Our target is a bacterial protein containing an EthD domain. The site we are looking at is mostly helical, with a short loop and a few strand residues alongside, and it mixes hydrophobic and charged side chains.

Here is the target sequence: MEYYYKVKWGQQDEFIALYKKNHHPLLKVLVDAGYALSVHAAYPILHLPESARWDYRVTVVFRDAAIALSEPPPEWERARERLYPDQERFKQEEQRRFELLEAHWDVAVSDLDLD

And here is the nanobody we start from: AVQLQASGGGFVQPGGSLRLSCAASGFIFRDYYMNWFRQAPGKEREFVSEIISRTGTTYYADSVKGRFTISRDNSKNTVYLQMNSLRAEDTATYYCAKNRGTYDSGYGYDYWGQGTQVTVSS

Predicted structure:
């Protein structure tokens, strides 16, 4: 799965700081629990036209398609409660992070064998 | 389509009470966490309360703890906010939202509806 984030102009640093604080640790739980093999983030080195702009792309390699296309497992909810005991702050910051987006979209991808 | 319709707002004096309702459709209500947020003019939206789908566990902002009670009725696809001992600082548009956590958005909310206005004034 590739997750694309188009951030409102001038808000990129705040978005990624909140992502690292409040979202990435939950994705790491998927890796630690064996639901995902890897999580990697990327950003464009060169400018894109505004109509095609994305600021961050996160690639998650899930163990299988059923996991990738389903709701997060119960371990995700349990990790939220464990990692973020101040739920008021967590909810406020996650809502802020969401509102910093101009757009976001997901692409389900599979490897192409070139050989 | 997902719909969240908040209602029950109005004008109330300080110390008064209101009960907000949020009618939901277009998703399996019992499977979702339901939330209330509020927004005063010129301010960002702030978290008010959450009720978790399975356990009924509730969370509150410190500013409303002990005064507000969130509840849900899965047979009516409705979440409620009982607001007691209202203060001037509770004046805002109140929004309901749903979430389960997602791999892309996390616990950010993707639908707010129009909200319902609560005005606390003497």
């Amino acid at each position: 799965m590739e997750y694309y984030y188009k951030v409102k102009w001038g808000q990129q640093d705040e978005f990624i700081a909140l992502y690292k604080k409040n979202h990435h640790p939950l994705l790491k739980v998927l890796v630690d629990a064996g639901y995902a093999l890897s999580v990697h983030a990327a950003y464009p080195i060169l400018h894109l036209p505004e109509s095609a702009r994305w600021d961050y792309r996160v690639t998650v390699v899930f163990r299988d398609a059923a996991i990738a296309l389903s709701e997060p497992p119960p371990e995700w909810e349990r990790a939220r409660e464990r990692l973020y005991p101040d739920q008021e702050r967590f909810k406020q910051e996650e809502q802020r992070r969401f509102e910093l987006l101009e757009a976001h979209w997901d692409v389900a991808v599979s490897d192409l064998d070139l050989d | 389509a997902v719909q969240l319709q908040a209602s029950g707002g109005g004008f109330v004096q300080p110390g008064g009470s209101l009960r907000l309702s949020c009618a939901a459709s277009g998703f399996i209500f019992r499977d979702y966490y339901m939330n209330w947020f509020r927004q005063a003019p010129g301010k960002e939206r702030e978290f008010v309360s959450e009720i978790i789908s399975r356990t009924g566990t509730t969370y509150y902002a410190d500013s409303v703890k002990g005064r507000f009670t969130i509840s849900r009725d899965n047979s009516k696809n409705t979440v409620y906010l009982q607001m007691n001992s209202l203060r001037a600082e509770d004046t805002a548009t109140y929004y309901c939202a749903k979430n389960r956590g997602t791999y892309d958005s996390g616990y950010g909310y993707d639908y707010w509806g129009q909200g319902t206005q609560v005005t606390v004034s003497s």

Numbering runs sequentially along each chain, without an antibody scheme. Every structure and outcome here is computed, and none is measured.

We begin in the binder's CDR3 with T102S, Y103F and S105I. T102 only grazes the target. Y103 sits in a pocket lined by target Y3, L30, F62, P72, P73 and W76, hydrogen bonding to the I67 backbone, and S105 rests on target F98. Benchmarked against the start, this design ranks higher for predicted binding and becomes the current lead. F103 fills the pocket without the I67 bond, S102 stays peripheral, and I105 reaches target H104 as well as F98. That extra packing may help, though we cannot separate the changes.

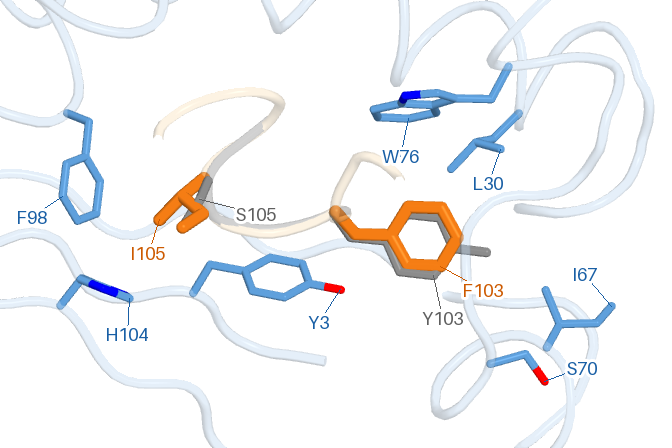
Y103F and S105I, with old side chains in gray, new ones in orange, and target residues including L30, W76, F98 and H104 in blue. Here and below, any dashes link polar atoms that lie close in one sampled model; the description keeps to bonds found in a majority of the models.

Next come Y59R in CDR2 and D110I in CDR3, whose old side chains lie against target Q87 and F98 respectively. Predicted binding is much lower. No reliable pose emerges, so we can only suspect that arginine is unwelcome near the target's positive R80 and K91.

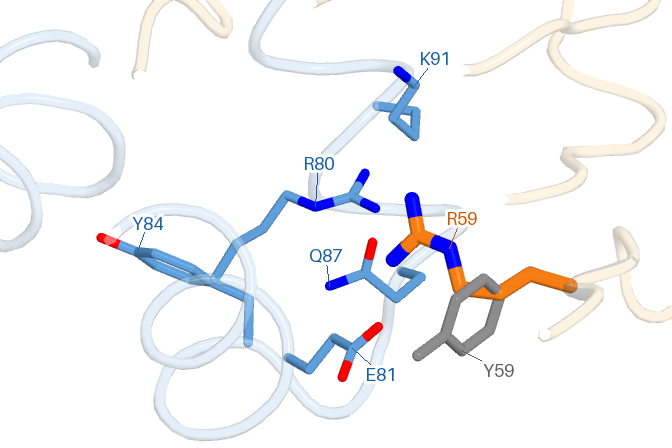
Y59R laid onto the earlier design's pose, near target R80, E81, Q87 and K91.

Now take G101P and F103Y. G101 brushes target P72 and W76, and F103 occupies the pocket. Modelled affinity improves, and we carry both changes forward. The restored hydroxyl bonds to the target's I67 backbone again. P101 makes little contact, so any benefit from it may come from stiffening the loop.

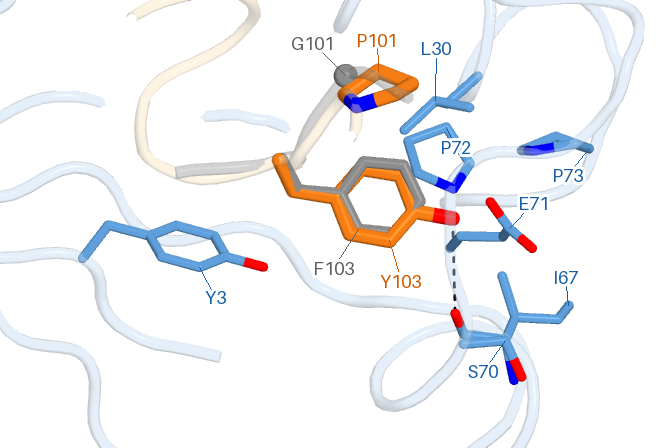
F103Y and G101P beside target Y3, L30, I67 and P72.

Our next pair is R54Y and D104S. R54, in CDR2, bonds to the backbone of target P72. D104 touches target Y3 and bonds to target H104, close to the negative D106. Carrying these changes, the binder is predicted to match the current lead, which we keep. Y54 only skims target E71, while S104 retains the Y3 contact and a backbone bond to target Y5. Losing hydrogen bonds may be offset by relieving charge repulsion.

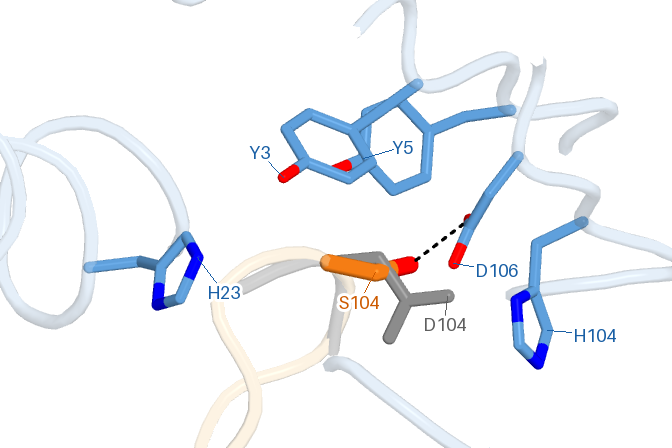
D104S among target Y3, Y5, H104 and D106.

Consider T57R and G108A. T57, in CDR2, hardly reaches target E81, and G108, in CDR3, lies loosely by target E94, Q95 and F98. Under these changes, interaction is expected to be favoured, and this becomes the current lead. R57 forms a salt bridge with E81, and the methyl of A108 settles against Q95 and F98. Either new contact could explain the gain.

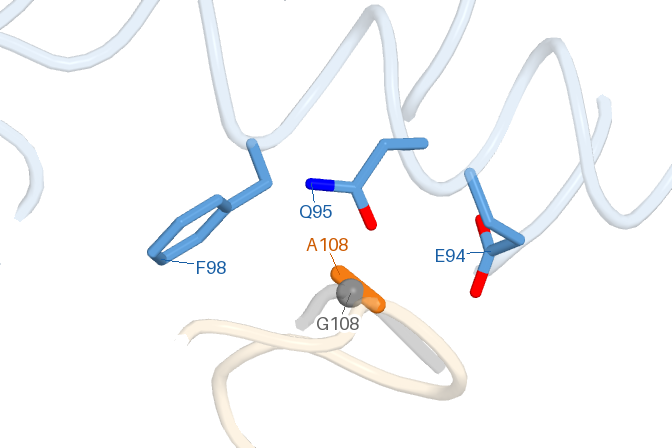
G108A next to target E94, Q95 and F98.

We turn to P101G and Y103W. P101 lightly touches target P72 and W76, while Y103 fills the pocket. From what the model says, the pair likely diminishes binding sharply. W103 stays in the pocket but bonds to the backbone of target S70 in place of I67. The larger ring may fit less comfortably, and glycine may loosen the loop.

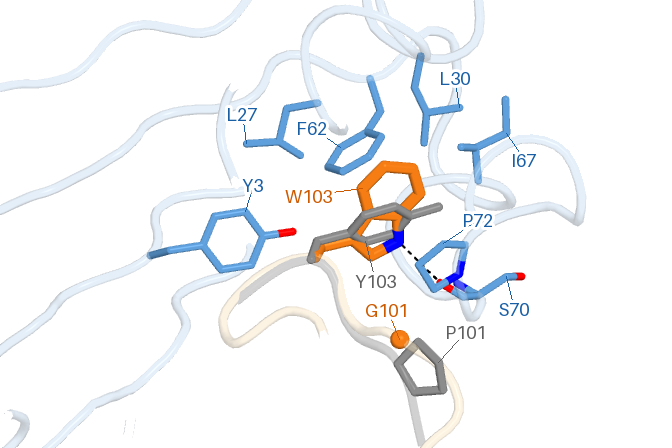
Y103W and P101G with target L27, L30, I67, S70 and P72.

Then we have N99E and D104Y, both in CDR3. N99 just reaches target K91, and D104 bonds to target H104. Against the current lead, this design ranks far lower for predicted binding. E99 gains a salt bridge to K91, but Y104 trades its side-chain bond for packing, and binder Y107 loses hold of target E94. Perhaps the added bulk or charge displaces the loop.

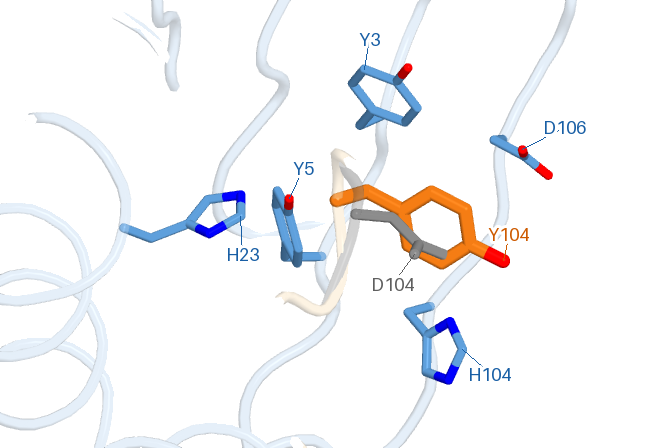
D104Y beside target Y3, Y5, H104 and D106.

What about Y103W with D104N? These replace the pocket tyrosine and the aspartate bonded to target H104. Computed binding is much lower. N104 bonds to target D106 instead, and W103 again switches from target I67 to S70. Since serine was tolerated at binder position 104, tryptophan is the likelier cause.

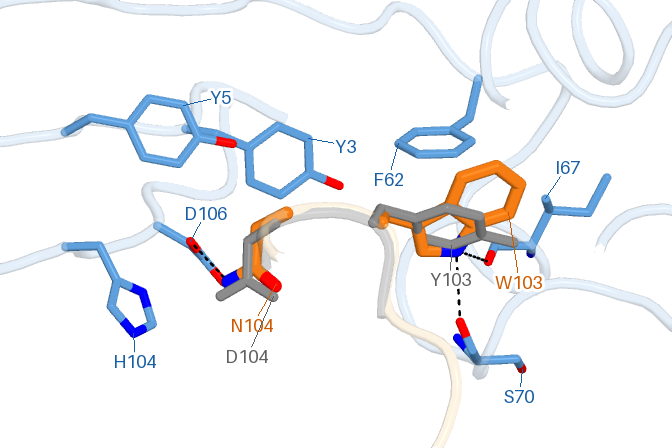
Y103W and D104N among target I67, S70, H104 and D106.

Now we try Y103Q and Y107Q. Y103 holds the pocket, while Y107 lies against target L26, W76, R80 and F90 and bonds to W76 and E77. Modelled affinity worsens greatly. The pose shifts, Q103 keeps only target P72, and Q107 scarcely touches anything. Glutamine probably cannot replace the broad surfaces these rings offer to hydrophobic neighbours.

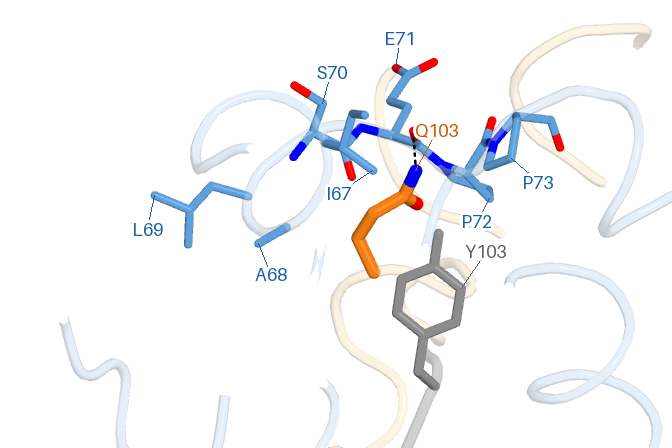
Y103Q, with the old binder laid onto the new pose, near target I67, S70, P72 and P73.

The next design combines Y103W, I105S and Y107F. Alongside the pocket tyrosine, I105 contacts target F98 and H104, and Y107 bonds to target W76 and E77. The predicted interaction is far weaker than that of the current lead. W103 remains in the pocket, S105 gives up the packing, and F107 keeps most ring contacts but no hydrogen bonds. Each change could contribute.

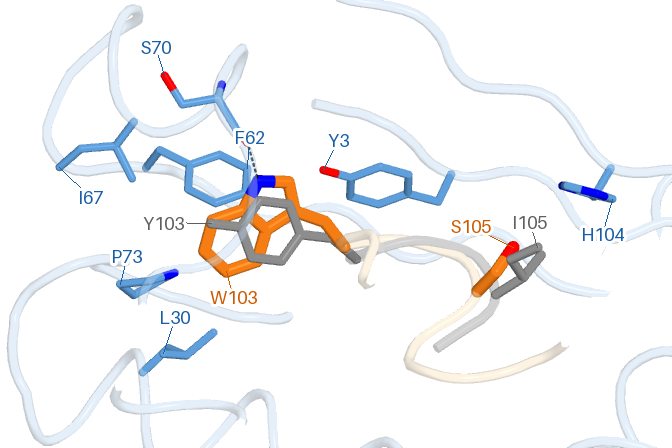
Y103W and I105S with target Y3, F62, S70 and H104.

Here we change all three CDRs, with Y33H, Y59R and G106E. Y33 bonds to target E77, Y59 bonds to target E81, and G106 sits lightly by target H23, E94 and R97. Interaction is expected to be strongly disfavoured. There is no dependable pose to inspect. Both designs containing Y59R end this way, which casts suspicion on it without isolating it.

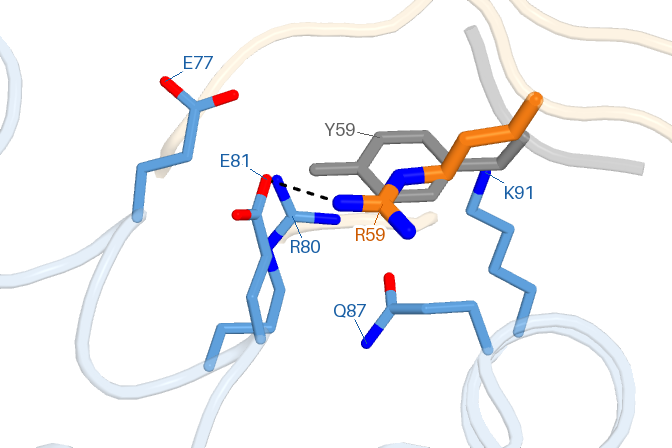
Y59R near target E77, R80, E81 and K91.

Next are P101G and S102T, where both old residues graze target P72 and W76. According to the model, this pair likely diminishes binding a great deal. The new residues also make little contact, so local interactions don't explain it. Binder F47, E50 and Y59 lose contacts farther away, suggesting that the loop's shape affects how the whole nanobody sits.

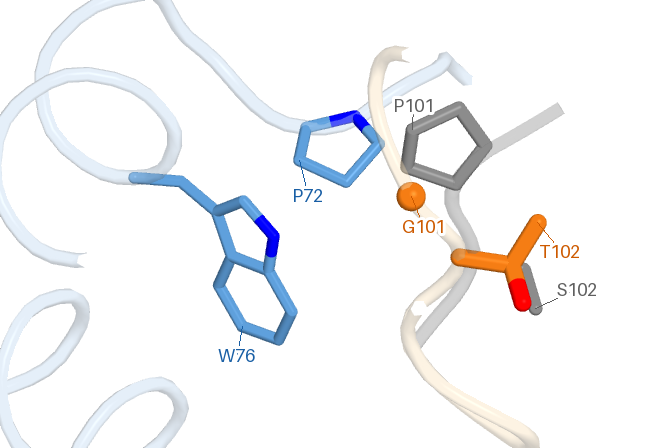
S102T and P101G beside target P72 and W76.

We move to Y33A and E50W. Y33 bonds to target E77, and E50, in CDR2, forms salt bridges with target R80 and K91. Set against the current lead, the design ranks far lower for predicted binding. A33 has no lasting contact, and W50 touches both basic residues without pairing with their charges. Losing these polar partnerships is the probable cost.

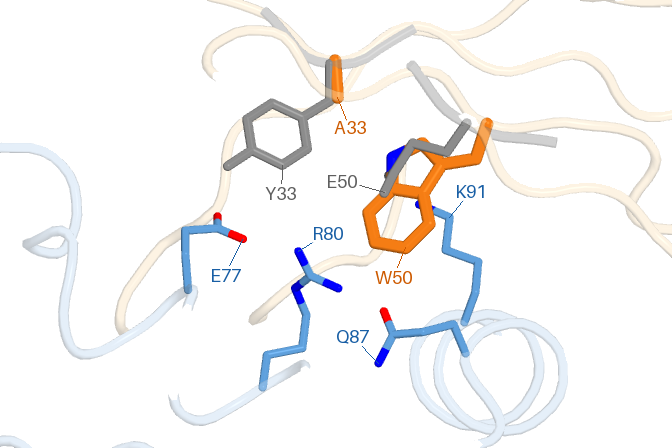
E50W and Y33A facing target E77, R80, Q87 and K91.

Now pair S102T with Y103W. S102 skirts target H23, P72 and W76, next to Y103 in the pocket. Computed binding is much lower. T102 remains peripheral, and W103 bonds to the backbones of both target I67 and S70, so loss of the I67 bond cannot be the common problem with tryptophan. Binder Y107 loses backbone bonds to target K91 and E94, which may reflect a distorted loop.

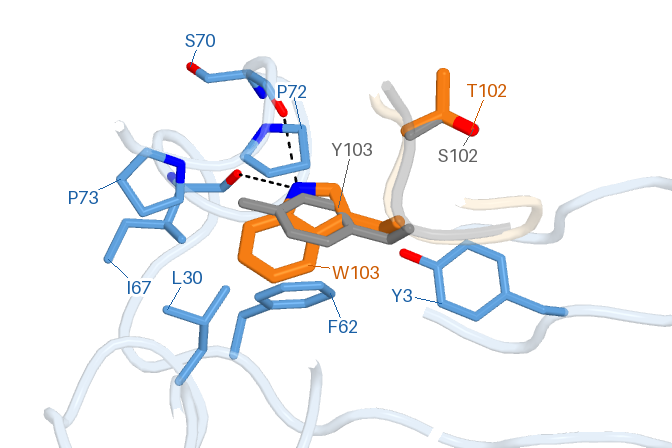
Y103W and S102T among target F62, I67, S70 and P72.

Take R100P, Y103F and D104P together. R100 makes a salt bridge with target E71, Y103 fills the pocket, and D104 bonds through its backbone to target Y5. Modelled affinity worsens steeply. The salt bridge and the Y5 bond disappear, and F103 touches less of the pocket. Proline lacks a backbone NH and restricts the chain, so these prolines plausibly pull the ring out of position.

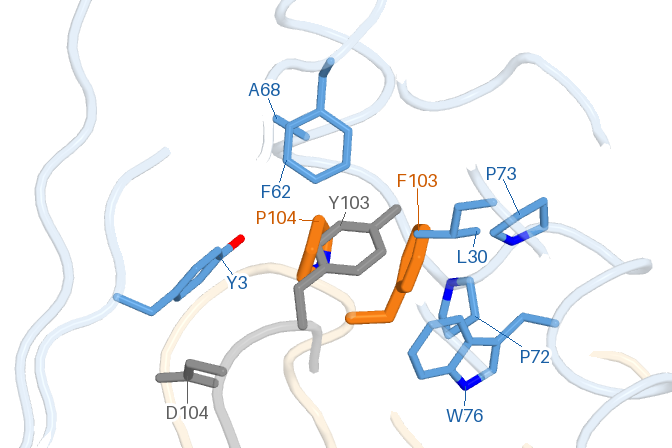
Y103F and D104P with target Y3, L30, F62 and W76.

We come to I52V and N99F. I52, in CDR2, rests on target E77, and N99 lies at the edge of target K91. With these changes, the predicted interaction is stronger than that of the current lead, so we adopt both. Neither new residue makes more than a glancing contact, and binder Y103 even loses its bond to target I67. The contacts leave this gain unexplained.

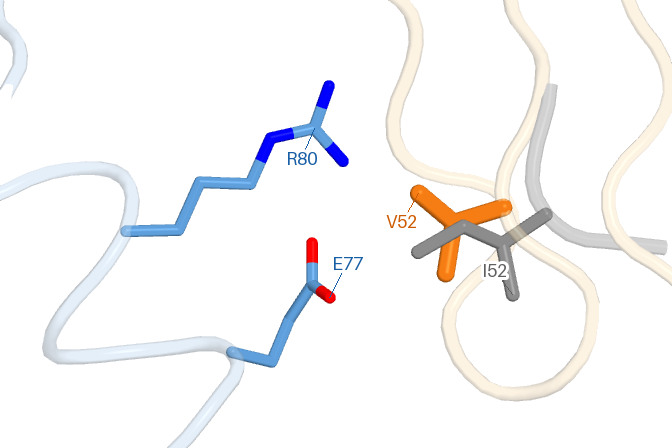
I52V next to target E77 and R80.

Now consider R57K and Y103F. R57 pairs with target E81, and Y103 sits in the pocket. Interaction is expected to be essentially unaffected, and the current lead stays. K57 preserves the salt bridge, and F103 makes the same contacts as tyrosine. This suggests that the positive charge and the ring are what count here.

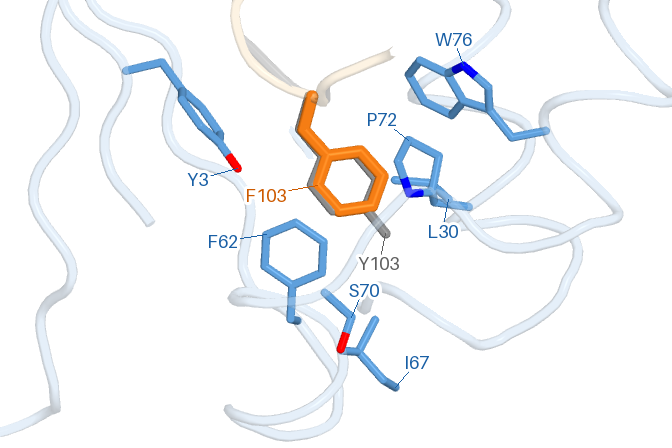
Y103F among target Y3, L30, F62, P72 and W76.

Our best design therefore carries I52V, T57R, N99F, G101P, T102S, S105I and G108A. Its predicted binding is far better than the start's, and its interface is modelled with confidence.

Here is its sequence: AVQLQASGGGFVQPGGSLRLSCAASGFIFRDYYMNWFRQAPGKEREFVSEIVSRTGRTYYADSVKGRFTISRDNSKNTVYLQMNSLRAEDTATYYCAKFRPSYDIGYAYDYWGQGTQVTVSS

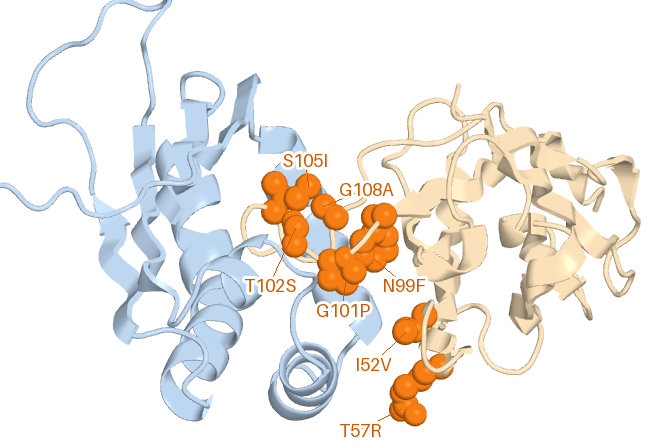
The whole final complex, with the target in pale blue, the binder in pale orange, and side chains that differ from the start as orange spheres.

So what does this target want from a binder? The predictions favour two aromatic anchors in CDR3: tyrosine or phenylalanine at 103 for the hydrophobic pocket, and tyrosine at 107, which both packs and bonds to target W76 and E77. Around them, they favour binder P101 and S102, probably for loop shape, and nonpolar I105 and A108 against target F98. Aspartate or serine appears acceptable at binder position 104, while V52 and F99 are favoured as a pair for unclear reasons.

Beyond the pocket, the predictions favour complementary partners: binder E50 for target R80 and K91, a positive side chain at 57 for target E81, and binder R100 for target E71. Tyrosines at binder positions 33 and 59 supply hydrogen bonds to target E77 and E81.

The designs they disfavour carry tryptophan at 103, glutamine at the anchors, arginine at 59, proline at 100 and 104, tyrosine at 104 with glutamate at 99, or a return to glycine at 101, or else give up Y33 and E50. Because every design changes several residues at once, each of these preferences remains an inference.